# Mutating a minibinder against a cupin domain-containing protein

The target is a cupin domain-containing protein: MQITRSSVATVKGPADWFTGDVYIDAVAAAPDPSRVSANLVHFMPGARTHWHRHPLSQTVFVTEGVGLCQRRGGPVEVIRPGDRVLFEAYEEHWHGAAPDRLMVHLAINEGDEHHAVVHWGEPVTDDEYRAEPAG

The starting minibinder is: VRDYSIYFLRALLIIDRLLGPGQVSDFYEIGRDVADEDDDDDDDGRMTRDQFERVLRRIRKALQERLRRR

Structure prediction before any mutation:
Amino acid sequence: MQITRSSVATVKGPADWFTGDVYIDAVAAAPDPSRVSANLVHFMPGARTHWHRHPLSQTVFVTEGVGLCQRRGGPVEVIRPGDRVLFEAYEEHWHGAAPDRLMVHLAINEGDEHHAVVHWGEPVTDDEYRAEPAG
Amino acid sequence: VRDYSIYFLRALLIIDRLLGPGQVSDFYEIGRDVADEDDDDDDDGRMTRDQFERVLRRIRKALQERLRRR
């Protein structure tokens, strides 16, 4: 049993992976042979990930605020506290905060046998970010 | 030497929930202003106790001004 107290410092997400300001708290990093990790990710208004994909799935569980997400080729979707999104293996996507609200979510990731977790792509442009939902 | 940024983030969440859309960015900017005053070259998101106390005083003033307009 390992207890980490809530006073652990948060880490700012790098500009190579995020647009806008993002703050990341480690929640879990399972020891070998497990490859599961979890982070609590705080997005400032308008902040978002770059386009990215995972060799395995990612689950995002929204805890606060209002978020947006999109898979490549799909519409922008609004996500709210209690919502959970499963991004499938190699499904290119992004997620972040709405333009005028914070968003916080838990991210649960799985590393593959080579310890790869994520493959980062290009930034999400303002035009892509502000696209209206289809339908 | 403690990092107080998590407490600032918690304050921002409360403000965002209470004041609604379009308000929290002004309060986030207070944190950036305080960091700039201290000439913080490494924007790693860390916040000292002194910085956090200064941020809280300015947040209080900003909230009081909004309540005064009611």

Every structure and binding effect here is a computed prediction, not a measurement.

(1) Q: Would D16N/P21Y/R46L be a step backward for this binder? A: Yes, predicted binding worsens, and the starting design remains the current lead. There, binder Asp16 in helix 1 forms a salt bridge with target Arg101, loop residue Pro21 rests on target Asp100 and Arg101, and loop residue Arg46 grazes target Ala9. The candidate cannot be placed reliably on the target, so losing the charge pair is only a plausible cause.

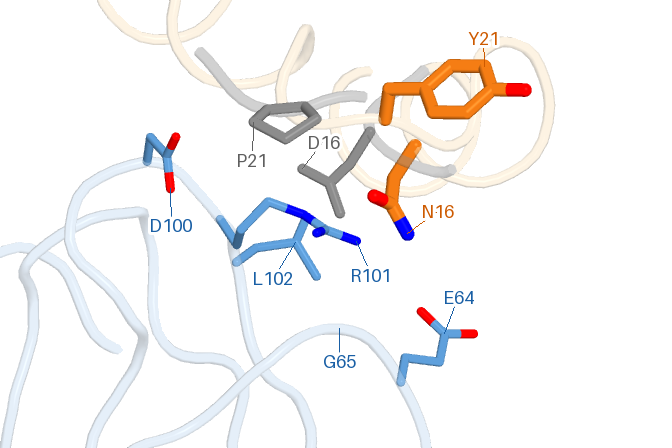
D16N and P21Y near target Asp100, Arg101 and Leu102, with old side chains gray, new ones orange and target residues blue. The close-ups each come from a single predicted structure, whose polar contacts are dashed; the text counts only contacts that most of the models share.

(2) Q: Is R10I/D16Q/R46E a neutral change as far as binding goes? A: No, it is predicted to be highly detrimental, with no dependable bound structure. The binder's Arg10, in helix 1, and Arg46 only brush the target, so suspicion falls on Asp16. Glutamine is longer and lacks the negative charge that complements target Arg101.

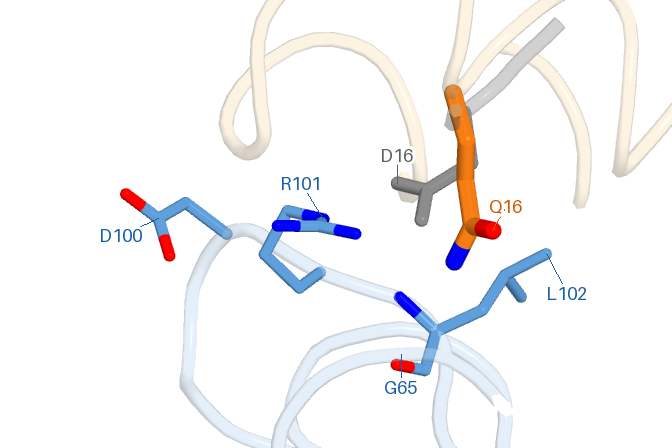
D16Q, overlaid on the current lead's pose, near target Asp100, Arg101 and Leu102.

(3) Q: Could S5A give the binder a tighter hold on the target? A: Yes, a tighter hold is predicted, and this candidate becomes the current lead. Binder position 5, in helix 1, skims target Thr10 both before and after, so contacts do not explain the gain. Alanine's stronger preference for helices may help.

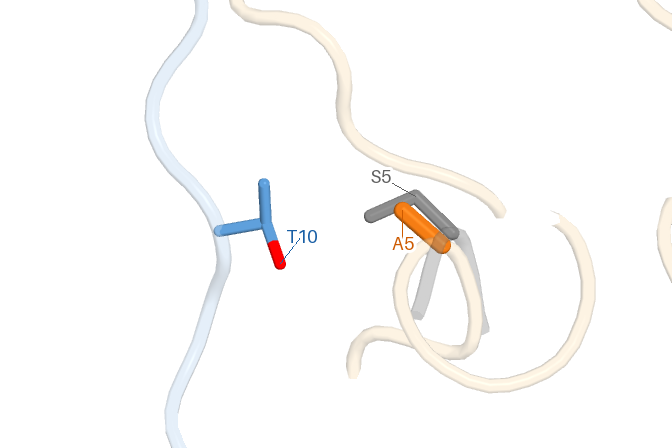
S5A beside target Thr10.

(4) Q: Would L9R/R10T/L13K set the binder back? A: Yes, predicted binding worsens sharply, and no convincing complex emerges. In the current lead's helix 1, Leu9 lies against target Tyr23 and His42, and Leu13 against target Glu64, Leu102 and Val104. Burying positive charges on this largely nonpolar surface is probably costly, though R10T may also contribute.

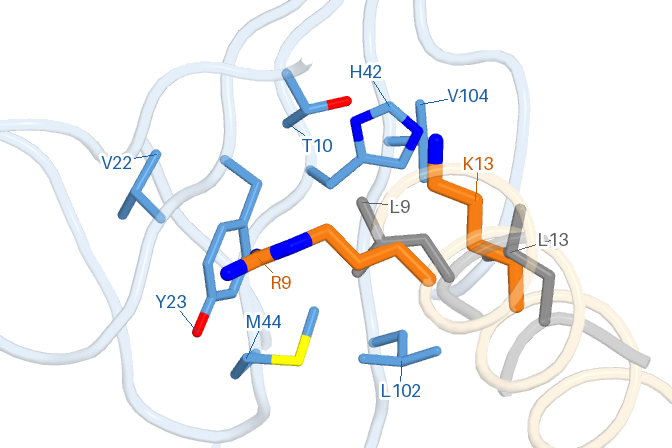
L9R and L13K, overlaid on the current lead's pose, near target Tyr23, His42, Leu102 and Val104.

(5) Q: Is I6R neutral for binding? A: Yes, it is predicted to be about neutral, and it is not kept. Binder Ile6, in helix 1, lightly touches target Ser6, Thr10, Asp25 and His42. Arginine leans on target Ser6 and hydrogen-bonds to the target backbone at Ser6 and Val8. The cost of immobilizing a flexible, well-hydrated side chain may cancel the benefit.

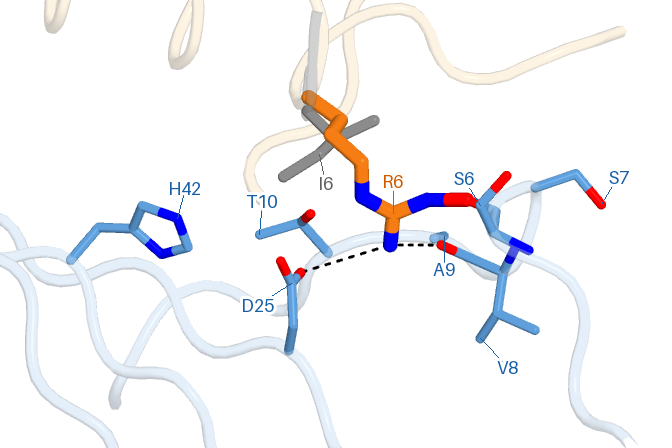
I6R near target Ser6, Val8, Thr10, Asp25 and His42.

(6) Q: Could A5N/L13I/S25G tighten the binder's hold? A: Yes, the modelled hold is tighter, making this the current lead. Binder Asn5 settles against target Thr10, while Ile13 keeps target Glu64 and Val104 but eases off Leu102. Gly25, in helix 2, grazes target Pro45 as serine did. Elsewhere, binder Ile6 and Leu12 gain contact with target Thr10 and Met44, respectively, and binder Arg10 hydrogen-bonds to the backbone of target Ser6. Helix 1 may sit better overall, but no single mutation can claim the credit.

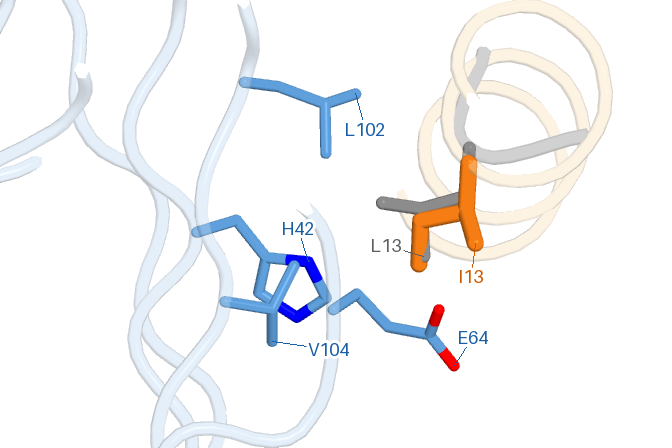
L13I among target His42, Glu64, Leu102 and Val104.

(7) Q: Would R2K/L9F/D16N be a step backward? A: Yes, a large one for predicted binding. Lys2, in the binder's opening loop, loses a faint contact with target Ser7. Binder Phe9 leaves target Tyr23 and lies on His42, Met44 and Val104, while binder Asn16 keeps target Leu102 but loses the Arg101 salt bridge. The whole binder shifts, perhaps because the ring needs more room just as a charged anchor disappears.

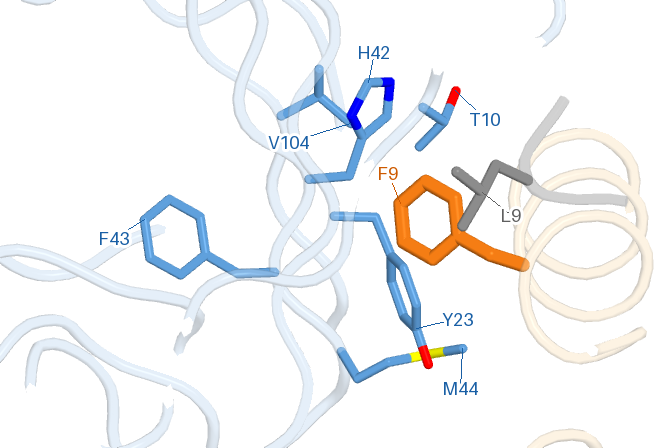
L9F among target Tyr23, His42, Met44 and Val104.

(8) Q: Is Y7W/R10L/P21R a neutral change? A: No, it is computed to be very detrimental, leaving the binder's placement uncertain. In the current lead, Tyr7 and Arg10 of helix 1 hydrogen-bond to target Ser7 and the Ser6 backbone, respectively. A leucine side chain cannot make such a bond, and arginine at binder position 21 may be repelled by target Arg101.

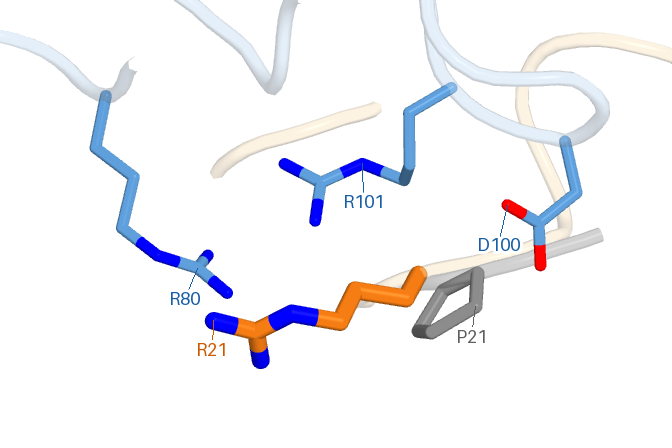
P21R near target Arg80, Asp100 and Arg101.

(9) Q: Could N5A/D44V/G45A give the binder a firmer grip? A: Yes, a firmer grip is predicted, and this becomes the current lead. Binder loop positions 44 and 45 previously made no lasting contact. Now Val44 meets target Tyr23, and Ala45 tucks against target Val11, Lys12 and Tyr23. Binder position 5, alanine again, stays on target Thr10. The new nonpolar patch plausibly outweighs contacts lost by binder Asp3, Ile6 and Arg10.

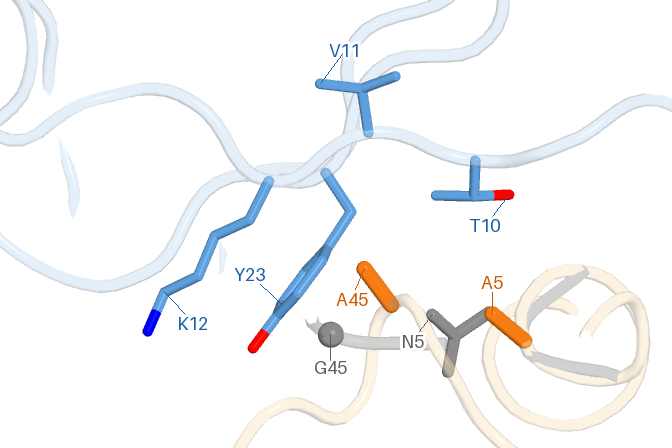
G45A and N5A near target Thr10, Val11, Lys12 and Tyr23, with the earlier binder overlaid on the candidate's pose.

(10) Q: Would I6L/L12T/V24S move the binder backward? A: Yes, predicted binding is far worse. Binder Leu6 gains contact with target Ser6, but Thr12 in helix 1 gives up target Met44, and Ser24 in helix 2 lets go of target Pro45 and Leu102. The backbone hydrogen bond between binder Gly22 and target Asp100 also disappears. Smaller, polar side chains seem unable to cover this hydrophobic patch.

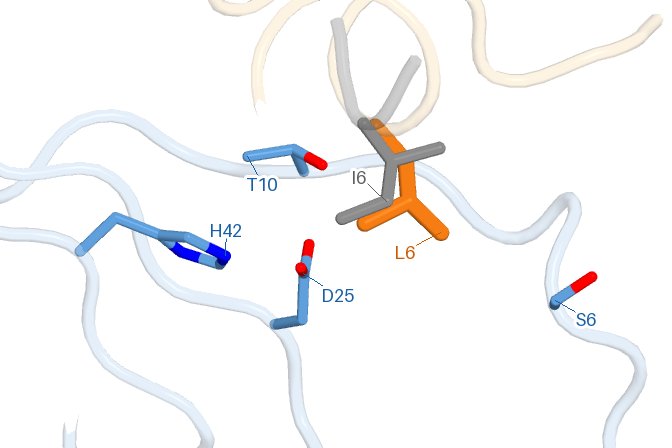
I6L near target Ser6, Thr10, Asp25 and His42.

(11) Q: Is D3N/I6R/I13T neutral as far as binding goes? A: Yes, the prediction is roughly neutral, so the current lead stands. Binder loop residue Asn3 meets target Ala9, and Arg6 adds a salt bridge to target Asp25 and a hydrogen bond to the target's Ser6 backbone. The smaller, more polar Thr13 loses target Val104, so gains and losses may cancel.

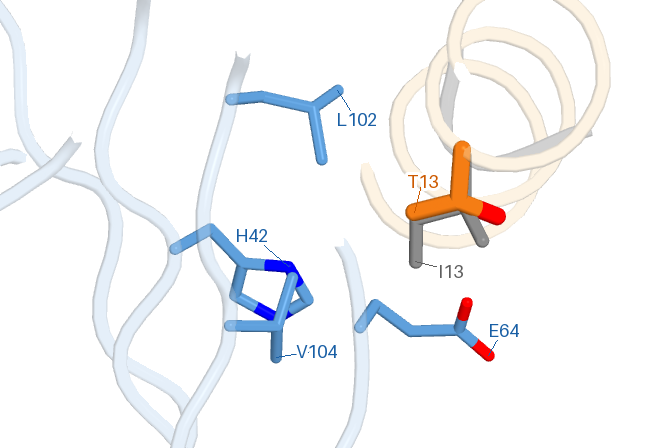
I13T among target His42, Glu64, Leu102 and Val104.

(12) Q: Could D3S/L12Q/D16E strengthen the hold? A: No, a much looser hold is expected, and no trustworthy complex is found. Binder Asp3 is peripheral, but L12Q puts a polar amide where leucine covered target Met44. D16E keeps the negative charge, though its extra length may fit poorly against target Arg101.

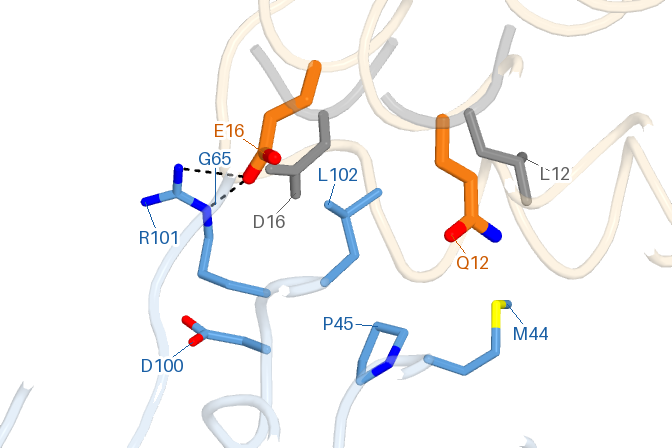
D16E and L12Q near target Met44, Pro45, Arg101 and Leu102.

(13) Q: Would D3N/D36A/D39G be a step backward? A: No, in predicted binding it is more like standing still, and the mutations are not kept. Binder Asn3 only skims target Val8 and Thr10. Binder positions 36, in helix 2, and 39, in the following loop, have no stable target contact before or after, which probably explains their tolerance.

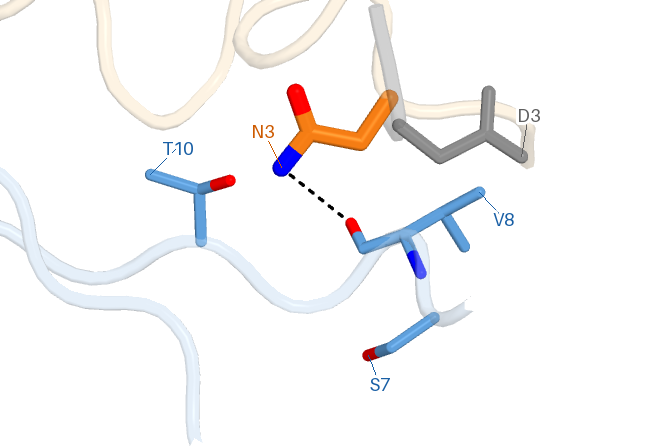
D3N near target Ser7, Val8 and Thr10.

(14) Q: Is P21N/V24E/A45G a neutral change for binding? A: No, it is predicted to be severely detrimental, with no reliable binding arrangement. V24E introduces a charge where binder valine sat against the nonpolar target residues Pro45 and Leu102. The binder also loses the rigid Pro21 ring and the Ala45 methyl group, which could loosen both loops.

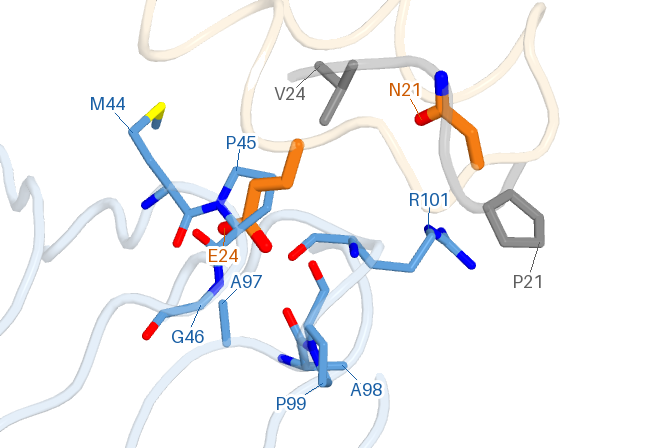
V24E and P21N, overlaid on the current lead's pose, near target Met44, Pro45 and Arg101.

(15) Q: Could G22F/D42E/A45G give a tighter hold? A: No, the computed hold is looser with these loop mutations. Binder Phe22 keeps the backbone hydrogen bond to target Asp100 and adds packing there, but neighbouring Pro21 loses target Arg101. Binder Glu42 stays unengaged, and Gly45 merely brushes target Thr10 and Tyr23, giving up alanine's snug fit. Either loss could matter.

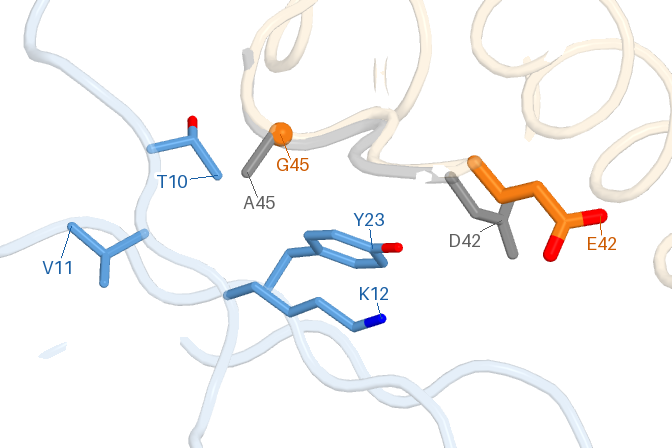
A45G and D42E, shown with target Thr10, Val11, Lys12 and Tyr23.

(16) Q: Would R17Y/P21Y/Y28K set this binder back? A: Yes, predicted binding falls steeply, and the binder cannot be placed with confidence. In the current lead, Arg17 of helix 1 forms a salt bridge with target Glu64. Tyr28 of helix 2 hydrogen-bonds to target Asp21 and Tyr23 and rests on target Met44. Tyrosine cannot supply arginine's charge, nor lysine an aromatic ring, so both sites probably suffer, and replacing binder Pro21 may add to the damage.

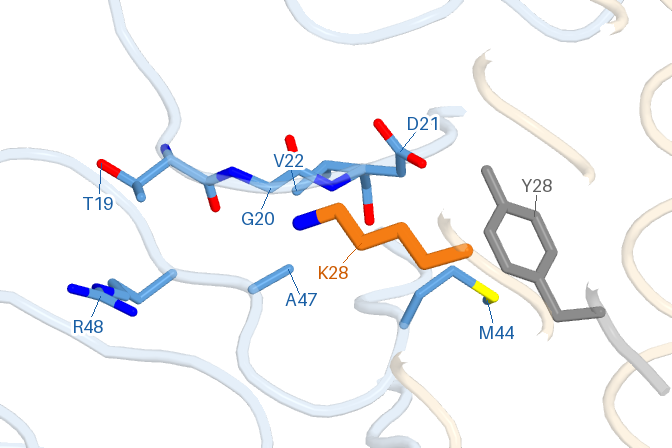
Y28K, overlaid on the current lead's pose, near target Asp21, Met44 and Arg48.

(17) Q: Is I6P/V24Y/A45T neutral for binding? A: No, it is modelled as strongly detrimental, which the contacts alone do not explain. Binder Tyr24 adds contact with target Arg101 and a hydrogen bond to the target's Leu102 backbone, and binder Thr45 adds target Thr10. However, binder Ala5 loses its packing on that threonine. Proline at position 6 may distort helix 1, or the larger side chains may introduce strain.

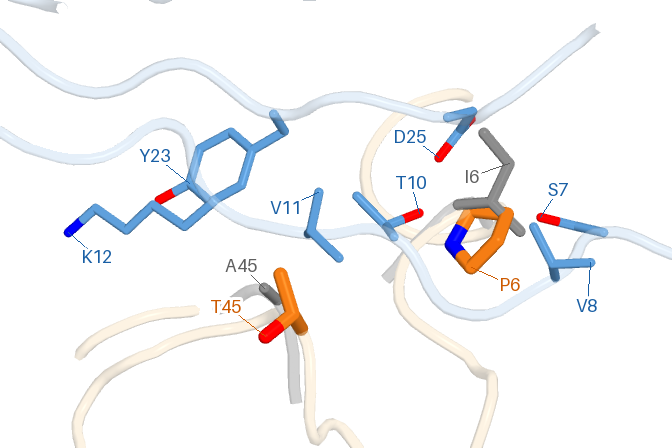
A45T and I6P near target Val8, Thr10, Val11, Lys12 and Tyr23.

(18) Q: Could R46G tighten the binder's grip? A: No, the predicted grip stays similar, and the current lead is unchanged. Binder Arg46 has no persistent target contact, and glycine only grazes target Thr10. Binder Asp3 gains a hydrogen bond to that residue's backbone while binder Ala45 loses target Val11, apparently an even trade.

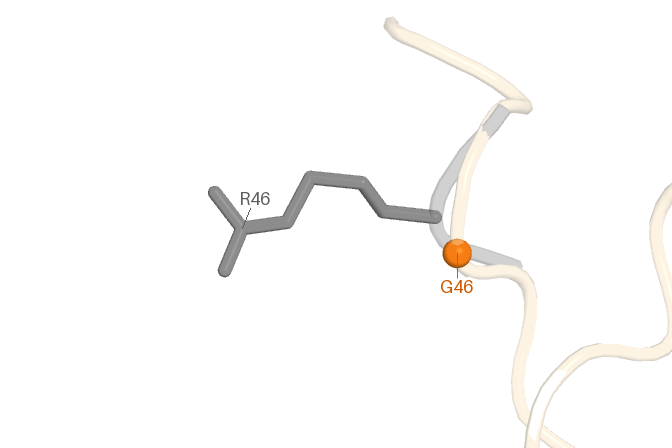
R46G, with no target residue close enough to be drawn.

(19) Q: Would G22F alone be a step backward? A: Yes, predicted binding worsens. The binder's backbone hydrogen bond to target Asp100 survives, Phe22 adds packing there, and binder Val24 reaches target Arg101, so contacts do not account for the decline. The loop may need a backbone shape that glycine adopts more easily. This mutation could therefore also explain candidate 15.

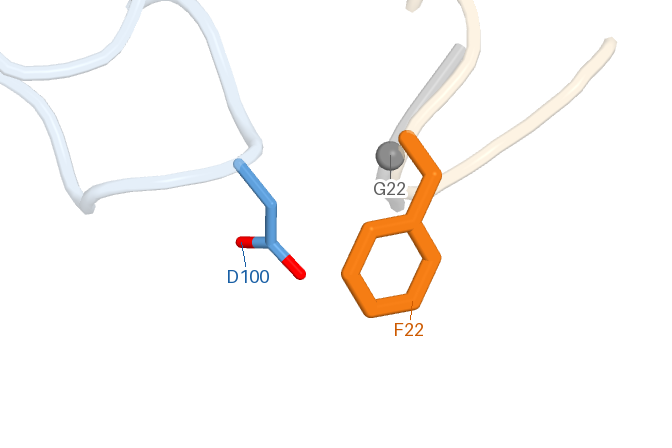
G22F beside target Asp100.

The best design is candidate 9, which carries S5A/L13I/S25G/D44V/G45A relative to the start and is predicted to bind far better, with a confidently modelled interface: VRDYAIYFLRALIIIDRLLGPGQVGDFYEIGRDVADEDDDDDDVARMTRDQFERVLRRIRKALQERLRRR

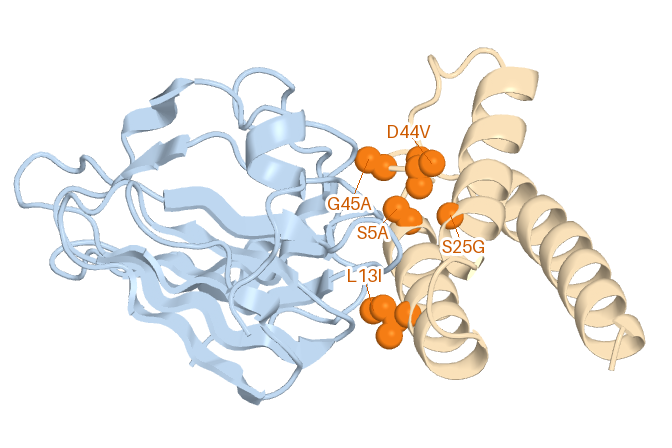
The whole final complex, with the target pale blue, the binder pale orange and side chains that differ from the start as orange spheres.

The predictions favor a binder with a nonpolar centre made of aliphatic side chains. Binder Leu9 covers target Tyr23 and His42, Leu12 covers target Met44, Ile13 meets target Leu102 and Val104, and Val24 fits against target Pro45 and Leu102. Small nonpolar residues extend this surface, with binder Ala5 on target Thr10 and the binder's Val44 and Ala45 around target Tyr23. Among the mutations kept, only S5A shows its benefit in isolation.

Around that centre, the favored designs keep matched polar partners: binder Asp16 for target Arg101, binder Arg17 for target Glu64, and binder Tyr28 for target Asp21 and Tyr23. They also keep the binder's Pro21 and Gly22 against target Asp100.

The predictions argue against a bulky ring at binder position 22. With less certainty, because these mutations come in groups, they also disfavor charges at positions 9, 13 and 24, polar residues at 12 and 24, proline in helix 1, and replacing Asp16 or Pro21. Extra hydrogen bonds at the edge, such as those from binder Arg6, bring no clear predicted gain.